Designing a minibinder against a Pseudomonas NUDIX domain-containing protein

The binder covers a varied surface on this Pseudomonas NUDIX domain-containing protein: strands bearing aromatic side chains, the loops around them, and a helical stretch rich in glutamate.

Target sequence: MHTKISADTSAPLDAGFEVVAGVLTHRGRLGLFRRSALVSGNVGQWHCITGFLPAGADPLNHVLLEIQEELGISASNLLQGSAAIVNMHDHHGNCWCVHAFHFESMTESVELNWENDGACWVFEDQLESLPTVNWLSKLMCQLPSATYR

Starting binder, 94 residues: MKEKIEKAYKLAKEVIDENVKDEKEKEELKGYAVYLLSAQFLLDSFFDGEAYDELLANFFKYREEARKMVGKDLEASEKVRKLAKEVIREVNAE

A model of the two together, with the target as the first chain:
């Protein structure tokens, strides 16, 4: 597997786009959230928590911020598991650097904001029954602490 | 899509104009807002749309100013980030 997962081999002035992703588990189940009609794309598809990482922001702090805003789960209820950098490419060949984090959540209770309109906690074998975003499984493969639960 | 993106830029700039007095600060925060909105639209579509080239151009145009803004004034940058999210919600609710 990549020991150097950043997009540093890309074009010289462009490390691509940076994103954070938070994969949550609770007692062996994966937290999935359905994108609402108020977001700009992949509406109705189930995902883990993601957000654009503004230039200069710390990835861990930013993913925790996104989790609190979208799900109402505070950082004090999250235990960090594995983390990875996952490079993905869009249709135009731009590299998207995903700072991916697994957290074990002490709660399954969520308070969704407007970005998601559904939540469920599923065992890994139930994922095929849900319309998930197409990159979710690739992300999960890079977070071993999330895939054994 | 183009009309929605331009409306989002305009709305964010108007809120900044209404709430920030210093002219240099206004321009810096507007640039950061355009950066964040462009990035979010790019992320949400993952990306092929009729406005792709414009979004990419605005993203790169303001990226270096955004890096400086985040390091310089964390409180202001967080207010603009929240504004950008609210603006996206509003334009998509139509």

All structures and effects on binding here are computed estimates, untested by experiment. Each mutant carries replacements in the binder and is compared with the running best from which it is made, initially the starting design.

1. Q: What does Tyr32→Trp do in helix 2? A: It ranks about the same and is not kept. Tyrosine only grazes target Pro54, and tryptophan finds no lasting partner. The binder settles differently, gaining contacts with target Met88, His89 and Trp135 but losing those with Val19, His92 and Asn94, perhaps an even trade.

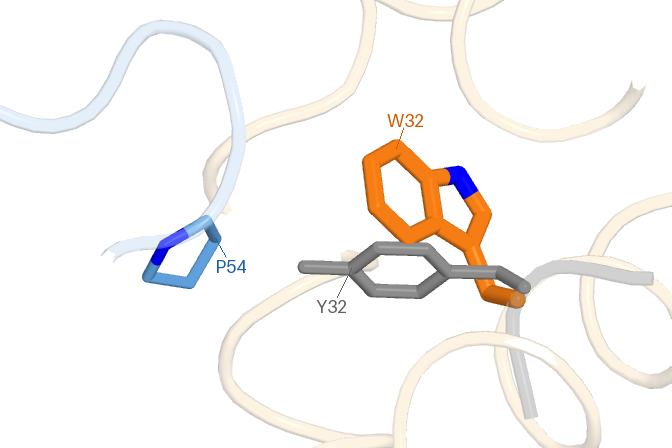
Tyr32→Trp beside target Pro54, with the old side chain gray, the new one orange and target residues blue. Throughout, dashed lines are the polar contacts of just the one model drawn; only those that persist from model to model count as bonds in the text.

2. Q: How does Ile5→Leu/Phe47→Leu/Arg89→Lys fare? A: This mutant ranks far worse and is dropped. Position 5 stays clear of the target, Leu47 loses a faint contact with target His91 and His92, and Lys89 keeps target Trp114 while adding Leu38. Elsewhere, binder Lys85 loses its salt bridge to target Glu70, and binder Val70 leaves target Gly56. These modest changes do not readily explain so large a fall.

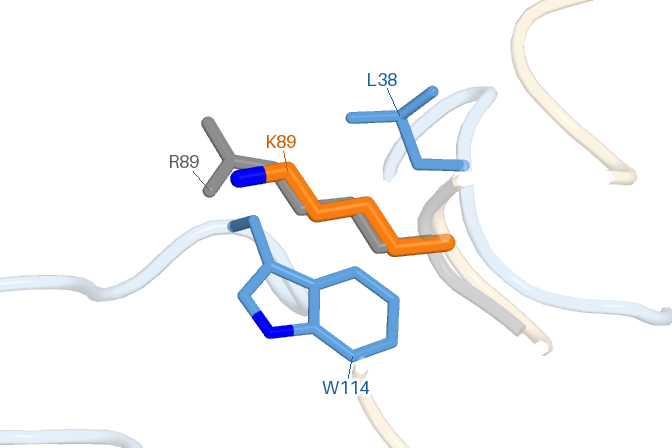
Arg89→Lys with target Leu38 and Trp114.

3. Q: What follows from Leu42→Pro/Phe59→Tyr, in helices 2 and 3? A: The pair is predicted to destabilize the complex greatly and is discarded. Leu42 originally rests against target Phe17 and Trp96, and Phe59 against target Phe17 and Phe52; the mutant cannot be placed reliably. Proline lacks the backbone NH that a helix needs, making it a plausible cause, though the added tyrosine hydroxyl may also matter.

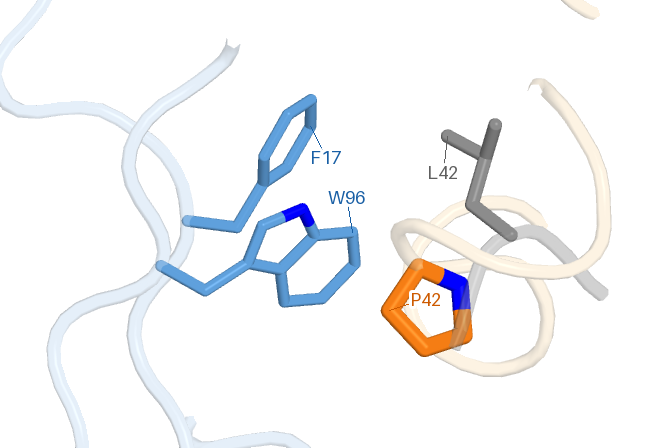
Leu42→Pro, superimposed on the earlier design's pose, with target Phe17 and Trp96.

4. Q: Does Leu43→Ile matter in helix 2? A: The ranking is essentially unchanged, so leucine stays. Both isomers sit against target Val19, Phe52 and Trp96, suggesting that this hydrophobic patch accepts either branching pattern.

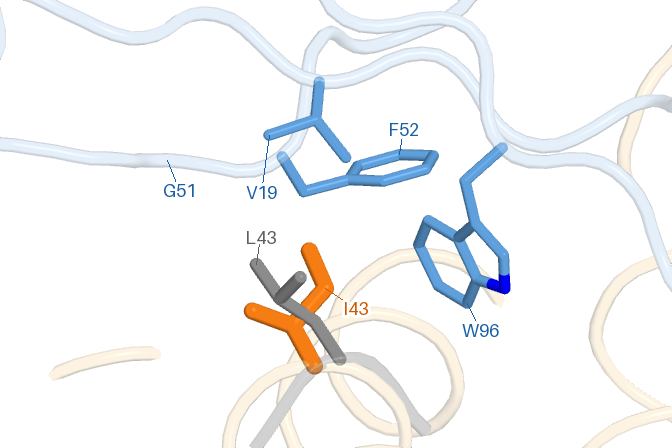
Leu43→Ile among target Val19, Gly51, Phe52 and Trp96.

5. Q: What about Phe46→Gln, in the loop after helix 2? A: It is predicted to stabilize the complex and becomes the running best. Neither side chain holds a persistent contact with the target, but binder Asp48 gains a hydrogen bond to target His92, and binder Val70 reaches target Ala57. The benefit seems indirect, perhaps through how the loop settles.

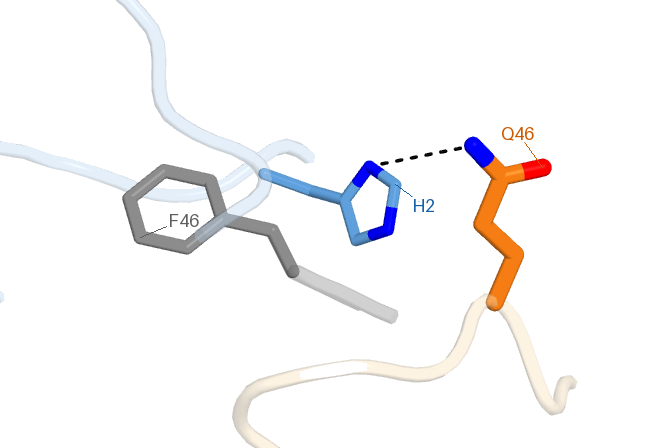
Phe46→Gln near target His2, with the old binder superimposed on the new pose.

6. Q: What is the effect of Phe59→Asn in helix 3? A: The mutant ranks worse, and phenylalanine stays. Its ring spans target Gly16, Phe17 and Phe52, whereas asparagine reaches only Phe17. A small polar amide probably covers this aromatic surface poorly, and a new hydrogen bond from binder Asp48 to target His91 does not make up the difference.

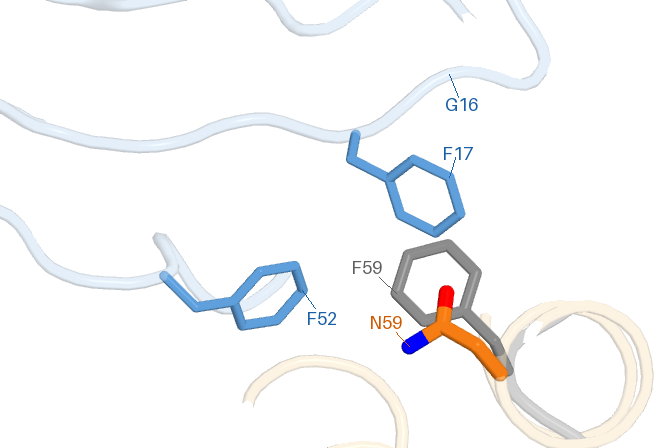
Phe59→Asn with target Gly16, Phe17 and Phe52.

7. Q: Where does Leu43→Ile/Asp44→Ser/Val70→Ile stand? A: It ranks about level with the running best and is set aside. Ile43 loses target Val19, and Ser44 gives up the salt bridge to target Arg35 while staying against Ser40. The larger Ile70 adds target Pro54 to Gly56 and Ala57. Gains may offset losses, but the salt bridge appears dispensable in this combination.

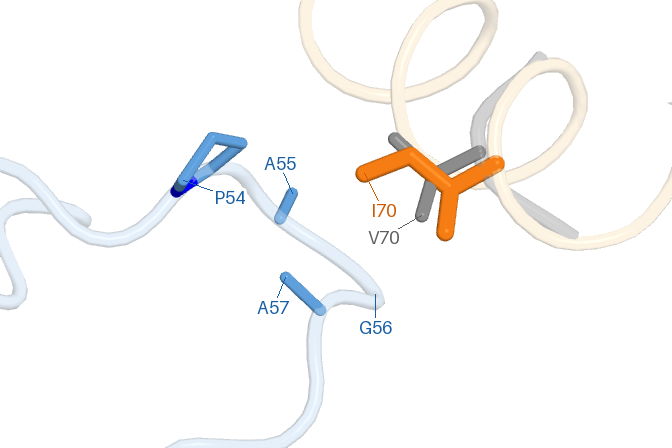
Val70→Ile beside target Pro54, Ala55, Gly56 and Ala57.

8. Q: How does Ala39→Gly/Gln46→Phe/Arg67→Lys compare? A: No clear change is predicted, and none of these is carried forward. Gly39 retains only a trace of alanine's contact with target Phe52, and Lys67 meets target Ala55 as arginine does. The restored Phe46 now lies against target Met88 and Trp96, possibly compensating for binder Val70 slipping off target Gly56 and Ala57.

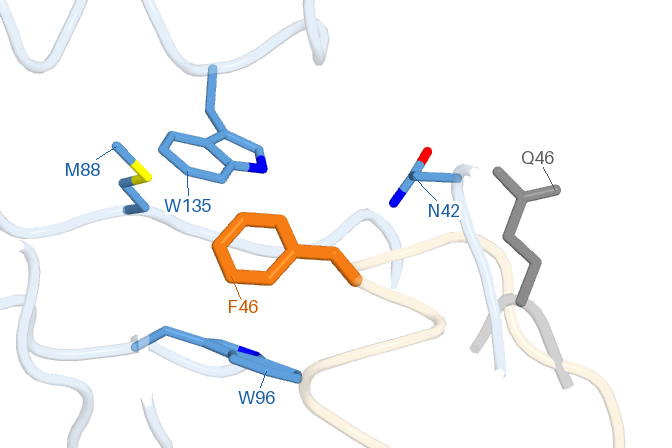
Gln46→Phe with target Asn42, Met88, Trp96 and Trp135, the old binder superimposed on the new pose.

9. Q: What happens with Ala39→Gly/Leu43→Trp, a turn apart in helix 2? A: The pair ranks better and becomes the running best. Trp43 keeps target Val19 and Trp96 but gives up Phe52, while Gly39 only skims target Phe52 and Trp96. The broad indole may cover the hydrophobic strands more fully, with glycine making room, although neither replacement is tested alone.

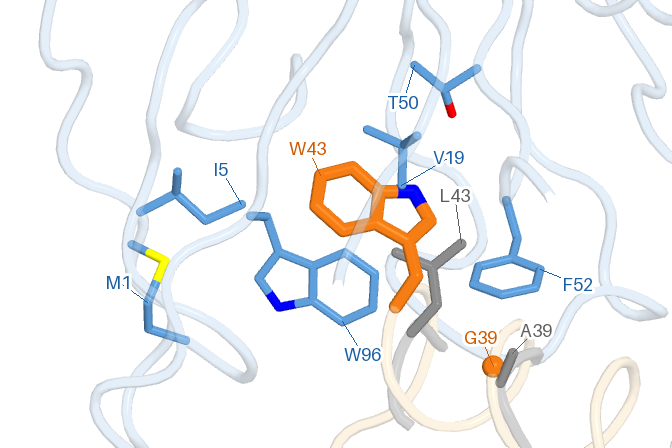
Leu43→Trp and Ala39→Gly with target Met1, Ile5, Val19, Thr50, Phe52 and Trp96.

10. Q: What comes of Trp43→Phe/Asn92→Ser/Ala93→Ile? A: Together they are predicted to destabilize the complex, so they are not kept. Phe43 still meets target Val19 and Trp96 and also touches Thr50. In helix 4, Ser92 keeps its hydrogen bond to the backbone of target Leu38 but loses the one to Ser40, and Ile93, like alanine, hardly reaches Leu38. The smaller ring or the missing bond could be responsible.

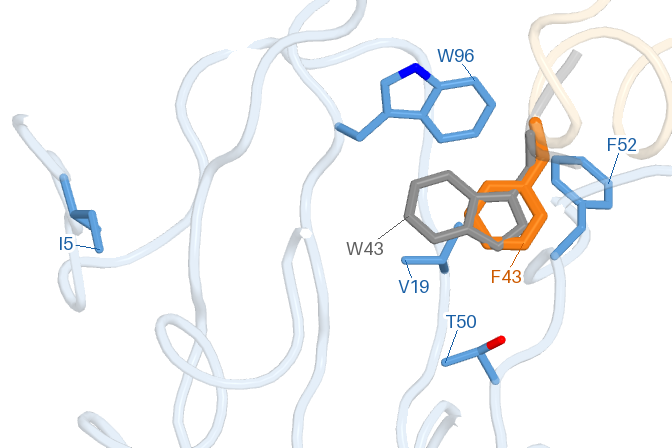
Trp43→Phe among target Ile5, Val19, Thr50, Phe52 and Trp96.

11. Q: Does Asp44→Glu/Arg67→Val/Val70→Leu make a difference? A: The ranking hardly moves, and the running best stands. Glu44 preserves the salt bridge to target Arg35 and adds a hydrogen bond to the backbone of Ser40. Val67 still touches target Ala55, and Leu70 still covers target Gly56 and Ala57. With the same partners retained, these positions seem to allow some variation in size.

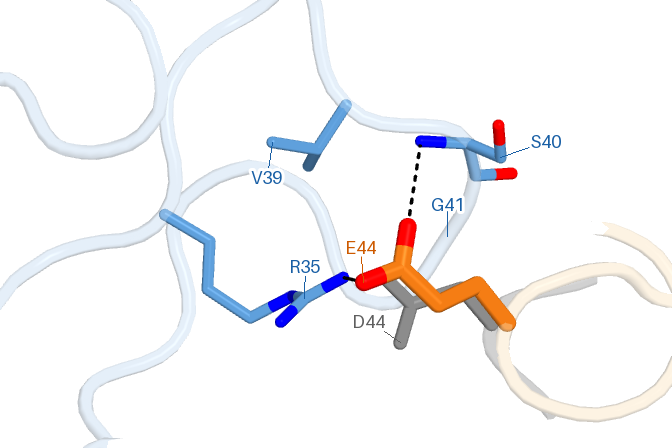
Asp44→Glu with target Arg35, Val39, Ser40 and Gly41.

12. Q: How does the complex respond to Leu36→Phe/Arg67→Tyr/Arg89→Glu? A: A large destabilization is predicted, and the mutant is dropped. Phe36 adds target Phe52 to Pro54, and Tyr67 keeps target Ala55. Glu89 holds target Trp114 but loses Leu38, while binder Lys85 loses its links to target Glu70 and Glu115. Reversing a charge near this acidic patch may be costly, though the two new rings cannot be cleared of blame.

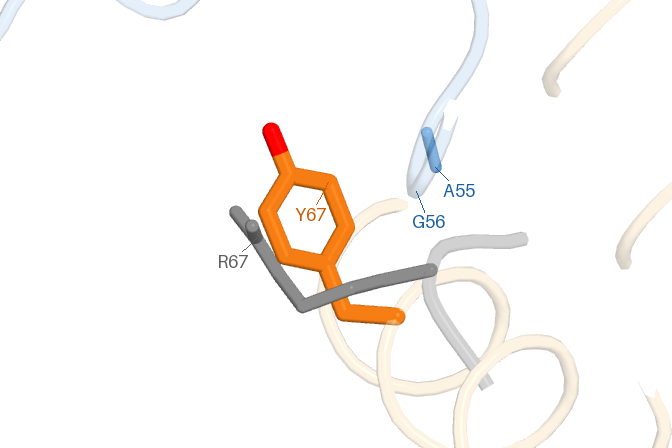
Arg67→Tyr beside target Ala55 and Gly56.

13. Q: What does Arg67→Ser/Glu78→Leu/Arg81→His bring in helices 3 and 4? A: It ranks better, and all three enter the running best. Ser67 keeps target Ala55. Leu78 removes a negative charge close to target Glu69 and lightly brushes Leu65. His81 stays against target Leu65 and trades arginine's salt bridge with Glu69 for a hydrogen bond and close packing. Relief of charge repulsion is a reasonable explanation, but the contributions are not separated.

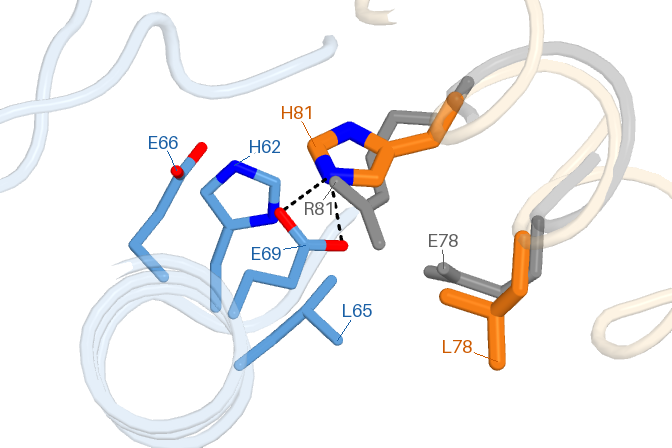
Arg81→His and Glu78→Leu facing target His62, Leu65, Glu66 and Glu69.

14. Q: What is the result of Trp43→Leu/Phe60→Ile? A: This pair ranks far worse and is discarded. In the running best, Trp43 also donates a hydrogen bond to target Thr50; leucine loses that bond and Val19, sitting against Phe52 and Trp96 instead. Ile60 fails to maintain phenylalanine's contact with target Phe17. The binder repositions, with its Leu36 leaving target Pro54 and its Leu42 leaving target Trp96, which suggests that one or both rings help seat it.

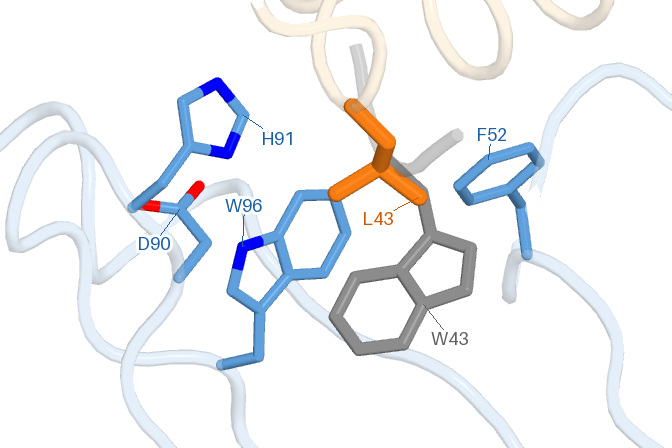
Trp43→Leu with target Phe52, Asp90, His91 and Trp96, the old binder superimposed on the new pose.

15. Q: And Phe60→Tyr on its own? A: It is predicted to leave stability about the same and is not adopted. Tyrosine lies against target Phe17 just as phenylalanine does, so the ring appears to do the work, with the hydroxyl merely tolerated.

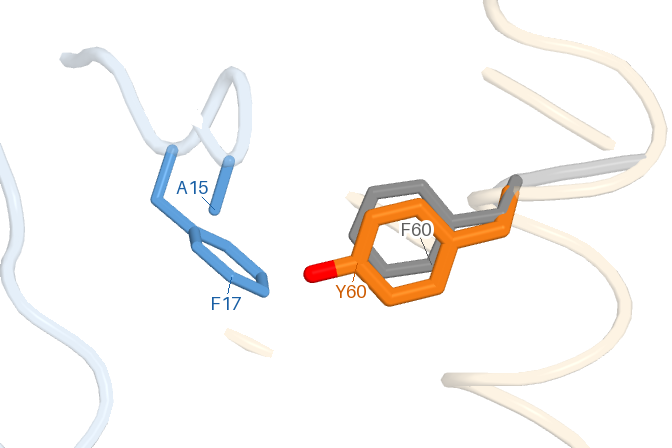
Phe60→Tyr with target Ala15 and Phe17.

16. Q: Where does Gln40→Arg/Ala66→Val/Leu78→Phe land? A: It ranks worse, leaving the running best in place. Arg40 abandons glutamine's contact with target Phe52 for salt bridges to target Glu66 and Glu115. Val66 loses a marginal contact with target Ala55, while Phe78 settles against target Leu65. Binder Lys85 also leaves target Trp114. The new salt bridges may not repay the lost packing and the cost of shedding water.

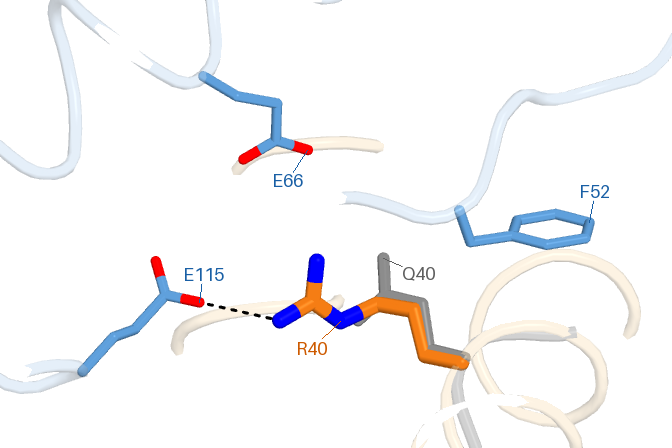
Gln40→Arg with target Phe52, Glu66 and Glu115.

17. Q: What does Phe47→Tyr/Arg63→Lys change? A: Little difference is predicted, and neither is kept. Position 47 hydrogen-bonds to target His92 through its backbone, which either residue can supply. Lys63 touches target Ala15 in place of Gly16 and Ala55, apparently a comparable arrangement.

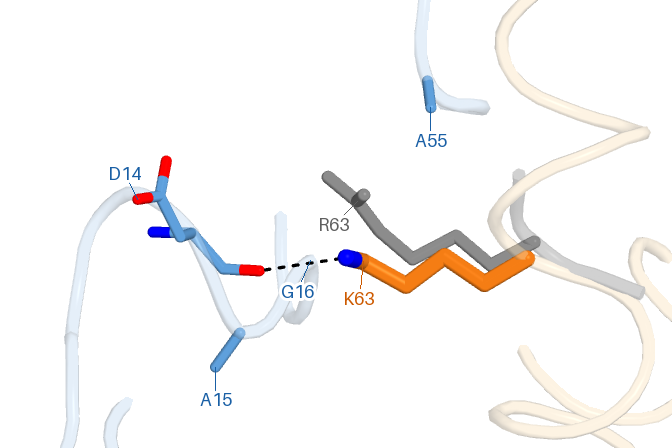
Arg63→Lys near target Asp14, Ala15, Gly16 and Ala55.

18. Q: How does Asp44→Leu/Ser45→Trp/Lys85→Phe perform? A: It is predicted to destabilize the complex severely and is not carried forward. Leu44 loses the salt bridge to target Arg35 and the hydrogen bonds to Ser40 and Gly41, and Trp45 loses serine's contact with target Ser40. Phe85 touches only target Glu115, forfeiting lysine's salt bridges to Glu66, Glu69, Glu70 and Glu115. Binder His81 also comes away from the target. Hydrophobic side chains probably leave these charged sites unsatisfied, though no single replacement can be blamed.

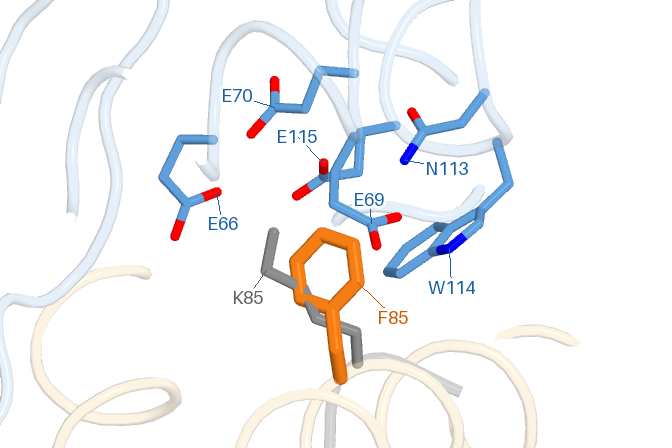
Lys85→Phe with target Glu66, Glu69, Glu70, Asn113, Trp114 and Glu115.

The best design overall is mutant 13, carrying Ala39→Gly/Leu43→Trp/Phe46→Gln/Arg67→Ser/Glu78→Leu/Arg81→His. It ranks far better than the start, and its interface is predicted with confidence.

Final sequence: MKEKIEKAYKLAKEVIDENVKDEKEKEELKGYAVYLLSGQFLWDSQFDGEAYDELLANFFKYREEASKMVGKDLEASLKVHKLAKEVIREVNAE

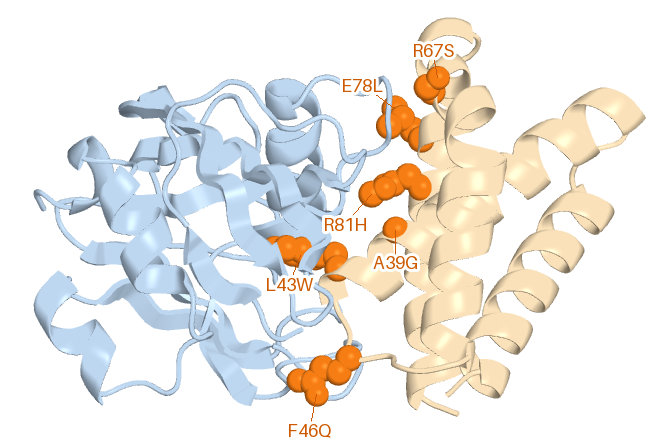
The final complex, with the target pale blue, the binder pale orange and the side chains that differ from the start as orange spheres.

Against the target's strands, the predictions favor large aromatic side chains: binder Trp43, paired with Gly39, at target Val19, Thr50 and Trp96; binder Phe59 across target Phe17 and Phe52; and phenylalanine or tyrosine at binder position 60 against target Phe17. Binder Tyr35, Leu36, Leu42 and Leu56 complete this largely hydrophobic face.

At the acidic patch, they favor binder Lys85 among the target's glutamates, with His81 and an uncharged Leu78 near target Glu69, and Arg89 against target Trp114. Around the rim they favor polar residues: aspartate or glutamate at binder position 44 facing target Arg35, though serine passes in one combination; Gln46 in the binder's loop; and binder Asn92 at target Leu38 and Ser40. Binder positions 63, 67 and 70 allow some variety.

The predictions argue against a small polar residue at binder position 59. With less certainty, because these replacements come in groups, they also discourage proline within helix 2, shrinking the rings at 43 and 60, an acid at 89, and hydrophobic residues in place of the charges at 44 and 85.